User: How does a nanobody grip a surface made largely of small and polar side chains? The target is a FeoC domain-containing HTH-type transcriptional regulator from Pseudomonadota.

Target: MTPSELRDYLKQHHQASLADLAIHFNSDPQAVKAAMHTWIRKGMASETAASSGCAKGCCECKPENITVYRWLS

Starting nanobody: QVQLQESGGGLEQPGGSLRLSCATSGVLSSFSSVGWYRQAPGKQRELVATFDRRGVEVYADFVEGRFTISRDNAKNTVYLQMNGLRPEDTAVYYCHAFHYDRSRRERYNYWGQGTQVTVSS

Co-folded model of the target and the binder:
């Protein structure tokens, strides 16, 4: 997937988890994270990680499940 | 049972170059992505570069244009050309393949054994 594809998806959906993006684009979550840095550096998207500890169980604490991207414009 | 075999690591001087190779037992185009990670002592493993089935390349910010990922589909081999090496590039470099099977809703991660790259200060 390209940074532009990530932008278009987030513009349409307003926000998405790293896991959702990786599944949608059939991509390694770390590659999605690296490509999102393009928009984060420009201040056009934000990255937020839930940091409150994993109260729901071990599987939901994976970085891709707790990382959320949001389009800022 | 995918097997990944890295080669090409070694000792270099700052500013030097190395080319890493990863031979895969599977067809490269069957993976969702193939690429390289690295792990320095005491640090978490981190993405270096990867490309997807379409050939779209993604690089970590620290690469800063110094490394180039490439492939030879006929040989099922992935390469990492590393130029402008720095002491902080010292790490074990791992070949990595990723596949998401949509019908089974399963993620598959395959790792090589790693090849040591050392850049003397």
């Amino acid at each position: 997937m390209t940074p532009s594809e990530l932008r278009d998806y987030l513009k349409q959906h307003h926000q998405a988890s790293l896991a959702d993006l990786a599944i949608h684009f059939n991509s390694d979550p770390q590659a999605v994270k690296a490509a999102m840095h393009t928009w984060i550096r420009k201040g056009m998207a934000s990255e937020t990680a839930a940091s409150s500890g994993c109260a729901k169980g071990c599987c939901e604490c994976k970085p891709e499940n707790i990382t959320v991207y949001r389009w800022l414009s | 049972q995918v097997q990944l075999q890295e080669s090409g690591g070694g000792l270099e001087q700052p500013g030097g170059s190395l080319r890493l190779s990863c031979a895969t037992s599977g067809v490269l185009s069957s993976f969702s992505s193939v690429g390289w990670y690295r792990q320095a002592p005491g640090k978490q493993r981190e993405l270096v570069a990867t490309f997807d089935r379409r050939g779209v390349e993604v690089y970590a910010d620290f690469v800063e244009g110094r490394f180039t990922i490439s492939r030879d589909n006929a040989k099922n081999t992935v390469y990492l050309q590393m130029n402008g090496l720095r002491p902080e590039d010292t790490a074990v470099y791992y070949c990595h393949a990723f596949h998401y099977d949509r019908s089974r809703r399963e993620r598959y991660n395959y790792w090589g054994q790693g090849t040591q790259v050392t850049v003397s200060s």

Model: It has to combine close packing with polar partners that replace the water displaced on binding. The site includes the target's N-terminus, a polar loop from N26 to D28, and the helices flanking that loop. All structures here are models, so every effect on binding is a prediction rather than a measurement. Numbering runs sequentially along each chain, without an antibody scheme, and the parent is always the best design so far.

User: True or false: S33→P in the binder's CDR1 strengthens binding.

Model: False; predicted binding is far weaker. S33 only grazes the target's D28, yet with proline no reliable complex emerges. Proline removes a backbone NH and restricts the chain, which may distort CDR1.

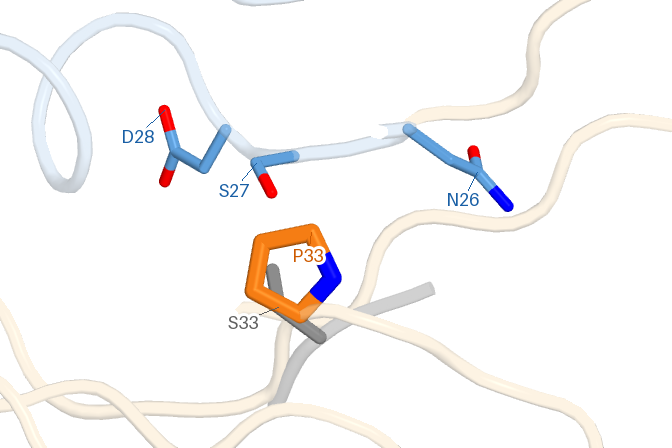
S33→P, laid onto the parent's pose near target N26, S27 and D28, with the old side chain gray, the new one orange and target residues blue. In every panel, a dashed line is a polar contact in that particular model; the text counts only contacts that most of the models share.

User: Where does S33→Y land relative to the parent?

Model: Far below it in the predictions, again without a dependable pose. Serine's light contact with the target's D28 need not mean there is spare room, and an aromatic ring may be too large.

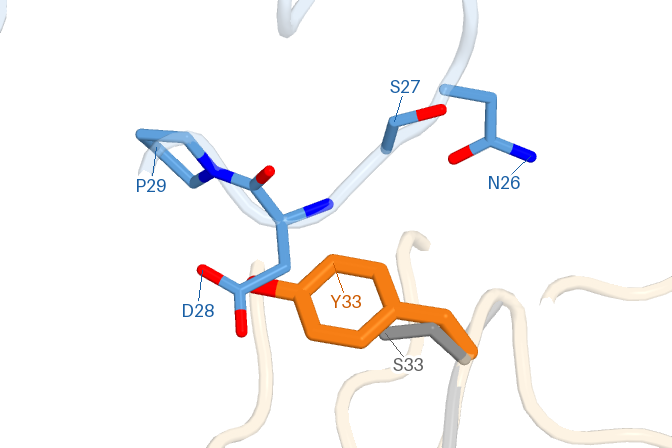
S33→Y, laid onto the parent's pose beside target N26 through P29.

User: Would R54→Y/R102→Y be preferred for engaging the target?

Model: No, the parent is predicted to bind far better. R54 in CDR2 forms a salt bridge with the target's E5, while R102 in CDR3 hydrogen-bonds to the backbone of target I23 and H24. Tyrosine lacks arginine's charge and flexible reach, and the mutant's placement is uncertain. Either mutation, or both, could be responsible.

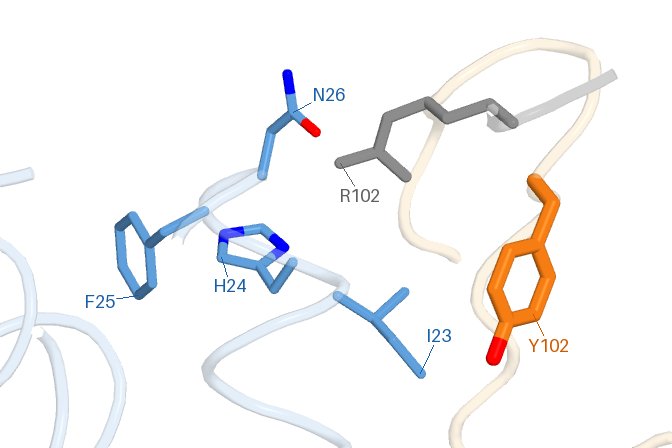
R102→Y near target I23, H24, F25 and N26.

User: True or false: Y100→D in CDR3 improves binding.

Model: False; computed binding drops steeply. Y100 packs against the target's I23, whereas the aspartate mutant finds no convincing fit. A short, charged side chain is probably a poor replacement for a ring covering a hydrophobic residue.

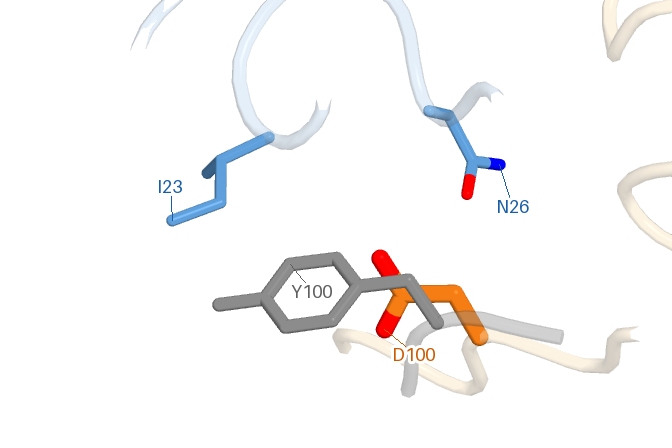
Y100→D, laid onto the parent's pose near target I23 and N26.

User: Where does F98→Q, also in CDR3, land?

Model: Far below the parent, as modelled. F98 lies across the target's S27, D28 and P29, and glutamine yields no trustworthy arrangement. Although this loop is polar, its backbone and proline ring offer a packing surface that an amide may cover poorly.

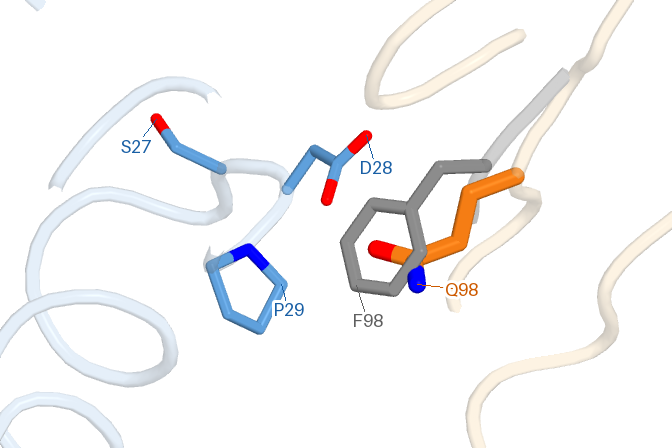
F98→Q, laid onto the parent's pose at target S27, D28 and P29.

User: Would R54→I/F98→L be preferred over the parent?

Model: No, the parent is strongly favored in the predictions, and the mutant has no settled pose. Isoleucine cannot make R54's salt bridge to target E5, and leucine offers less surface than F98 to the target loop. This mutant alone cannot separate those effects.

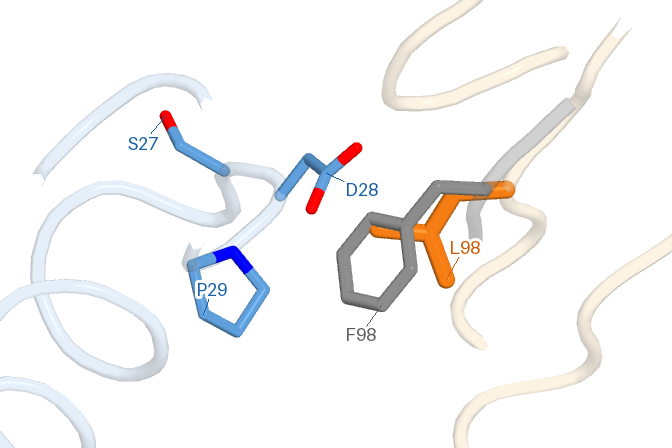
F98→L from the double mutant, laid onto the parent's pose at target S27, D28 and P29.

User: True or false: F98→T strengthens binding.

Model: False; expected binding is much weaker, with no reliable docking. Threonine is short and partly polar, so it probably cannot replace the ring's packing along target S27 to P29.

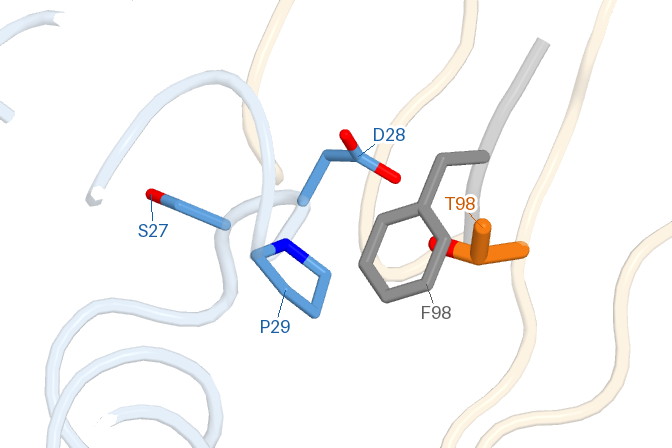
F98→T beside target S27, D28 and P29.

User: Where does T50→S in CDR2 land?

Model: Below the parent in predicted binding. T50 rests against the target's A31, while serine hardly reaches it. The hydroxyl remains, so the missing methyl group is the likely cost.

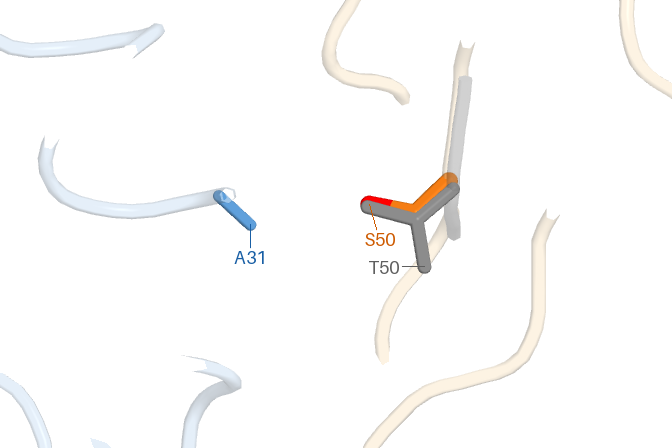
T50→S next to target A31.

User: Would F98→K be the preferred binder?

Model: No, the parent is computed to bind far better. Lysine might seem a partner for the target's D28, but no credible complex forms in the model. As with glutamine and threonine, the likely problem is losing a broad nonpolar contact with the loop.

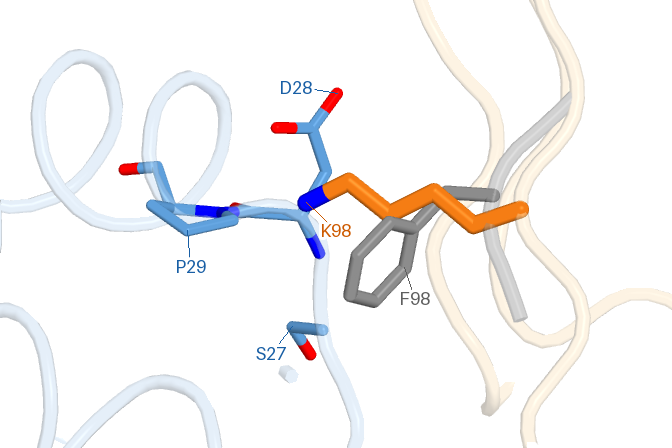
F98→K, laid onto the parent's pose at target S27, D28 and P29.

User: True or false: R53→H in CDR2 strengthens binding.

Model: True, predicted binding improves. Arginine only brushes the target's N26, whereas histidine packs against it and hydrogen-bonds to its backbone. A compact ring with polar nitrogens seems well suited to doing both at short range. This mutant becomes the parent.

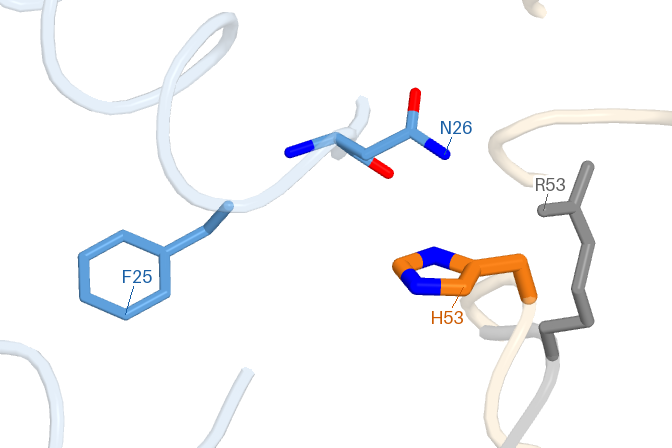
R53→H beside target F25 and N26.

User: Where does S33→R land against this parent?

Model: Far below it, by prediction. Serine's faint contact with target D28 gives way to an unresolved pose. Arginine could in principle pair with that aspartate, but like tyrosine it may be too bulky here.

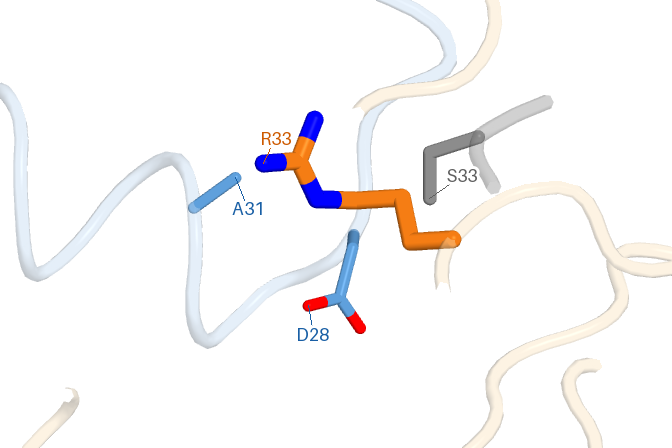
S33→R near target D28 and A31.

User: Would S33→T be preferred?

Model: No; neither is predicted to bind better. Threonine packs against the target's S27 where serine just skims D28, but the binder's H53 loses its packing on target N26. Gain and loss may cancel. The position seems to accept a small hydroxyl side chain, and the parent keeps serine.

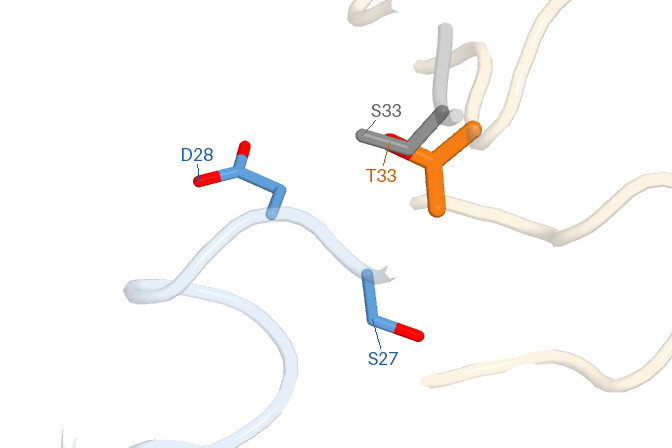
S33→T beside target S27 and D28.

User: True or false: D52→G in CDR2 improves binding.

Model: False; modelled binding is far weaker, and the pose becomes uncertain. D52 hydrogen-bonds to the backbone of the target's M1. Glycine removes that side chain and may also loosen CDR2.

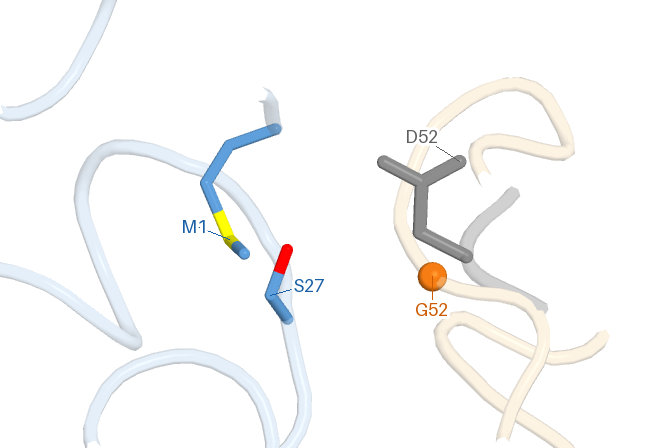
D52→G, laid onto the parent's pose near target M1 and S27.

User: Where does F98→L land on its own?

Model: On par with the parent in the predictions. Leucine still packs on the target's D28, though it gives up the ring's contacts with S27 and P29. A sizeable hydrophobic side chain apparently suffices. That casts suspicion on R54→I in the earlier pair, although the parent differed then. F98 stays.

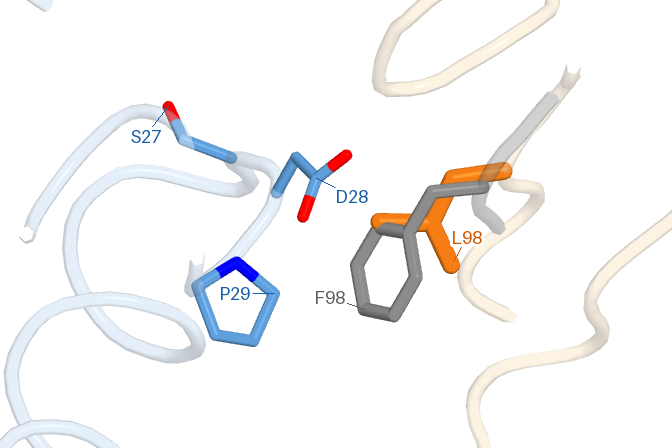
F98→L beside target S27, D28 and P29.

User: Would R54→K/F98→L be preferred over the parent?

Model: No, the parent is expected to bind far better. Lysine keeps the salt bridge to target E5 and leucine again packs on D28, but the binder's R102 loses its hydrogen bond to the backbone of target I23. Since F98→L alone is neutral, R54→K is implicated, at least in this combination. Positive charge seems insufficient, though the contacts do not fully explain so large a drop.

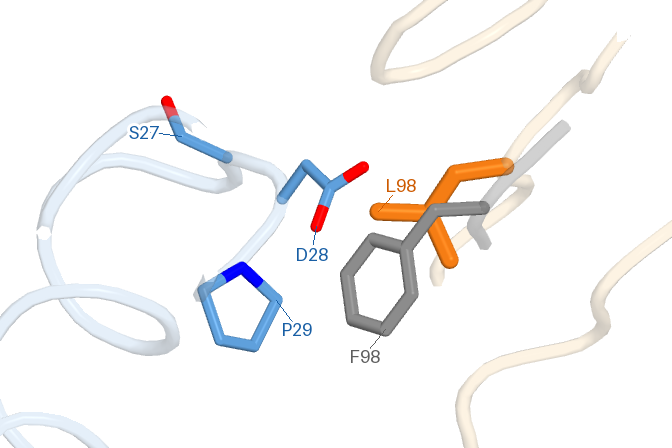
F98→L, in the mutant that also carries R54→K, near target S27, D28 and P29.

User: True or false: H53→V strengthens binding.

Model: False; predicted binding falls sharply, with no dependable pose. Valine's side chain cannot make histidine's hydrogen bond to the backbone of target N26, and its branched shape may pack less well there than a flat ring.

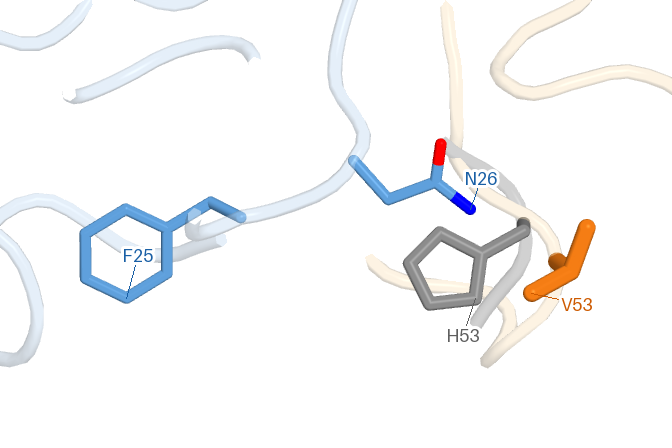
H53→V near target F25 and N26.

User: Where does R107→E in CDR3 land?

Model: Above the parent, as computed. R107 forms a salt bridge with the target's E64, and glutamate replaces it with a like charge nearby, which should be unfavorable. Elsewhere, the binder's S33 gains packing on target D28. A subtle shift in fit may outweigh the lost bridge, but the contacts do not really explain the gain. This mutant is the new parent.

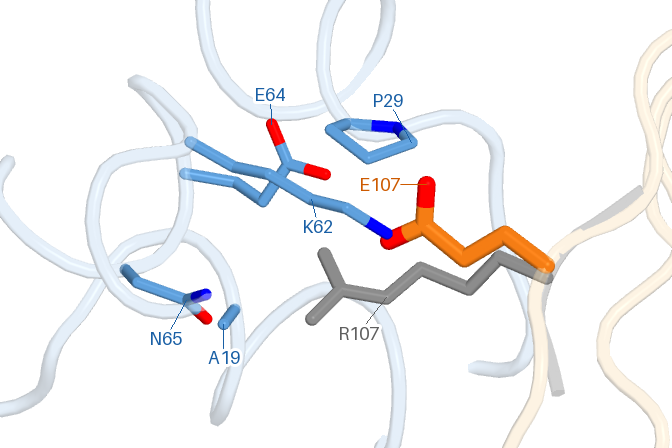
R107→E near target K62, E64 and N65.

User: Would V56→I/F98→Y be preferred over that parent?

Model: Yes, it is predicted to bind better. In CDR2, V56 packs against the target's M1 and T2, while isoleucine contacts only T2. Tyrosine preserves the ring's coverage of target S27, D28 and P29, and the binder's T50 loses its packing on target A31. No added contact accounts for the improvement, and neither mutation can be credited alone. Both are carried forward.

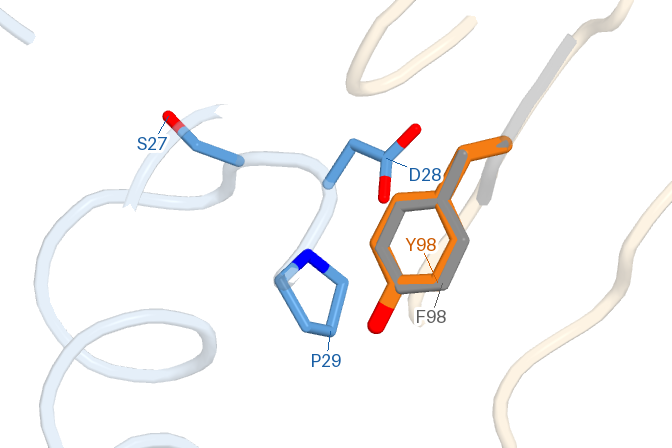
F98→Y, in the mutant that also carries V56→I, against target S27, D28 and P29.

User: Which design is best overall?

Model: The one carrying R53→H/V56→I/F98→Y/R107→E. It is predicted to bind far better than the starting nanobody, and its modelled interface is confident.

Final nanobody: QVQLQESGGGLEQPGGSLRLSCATSGVLSSFSSVGWYRQAPGKQRELVATFDHRGIEVYADFVEGRFTISRDNAKNTVYLQMNGLRPEDTAVYYCHAYHYDRSRREEYNYWGQGTQVTVSS

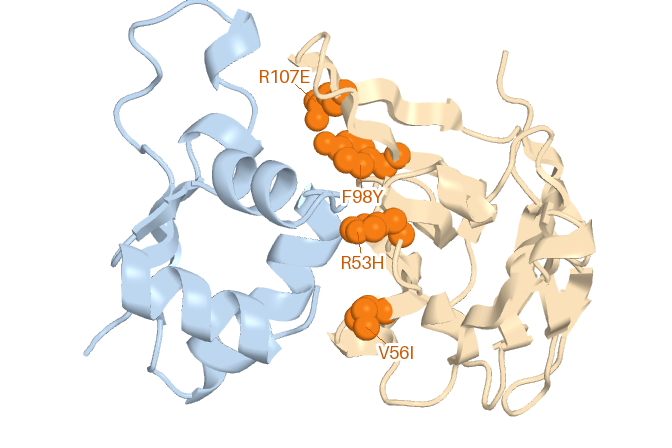
The whole final complex, with the target pale blue, the binder pale orange and side chains that differ from the start as orange spheres.

User: What does this target want from a binder?

Model: The predictions favor a close fit around the target's N26 to P29. Binder position 98 needs a substantial hydrophobic surface: phenylalanine serves, leucine is tolerated, and tyrosine is in the best design. Histidine at 53 supplies packing and a hydrogen bond to N26, alongside the binder's S32. Position 33 favors a small hydroxyl side chain, and in the final model its serine hydrogen-bonds to the backbone of target D28.

Around that center, the models favor keeping the binder's D52 for target M1, R54 for E5, and Y100 and R102 for I23. Threonine is preferred to serine at 50, although its contact with target A31 does not persist. Binder I56 and V58 pack on target T2 and A31. The framework also makes contacts, untested by mutation: Y37 with target D28 and Q30, L47 with Q30 and A31, and D61 with R41.

The predictions argue against proline or bulky residues at binder position 33, glycine at 52, valine at 53, aspartate at 100, and short or flexible polar side chains at 98. Every mutant replacing R54 fares badly, though each also carries a second mutation. Charge matching alone is a poor guide: lysine at 98 and arginine at 33 bring no predicted benefit near target D28, while glutamate at 107 is favored despite lying close to target E64.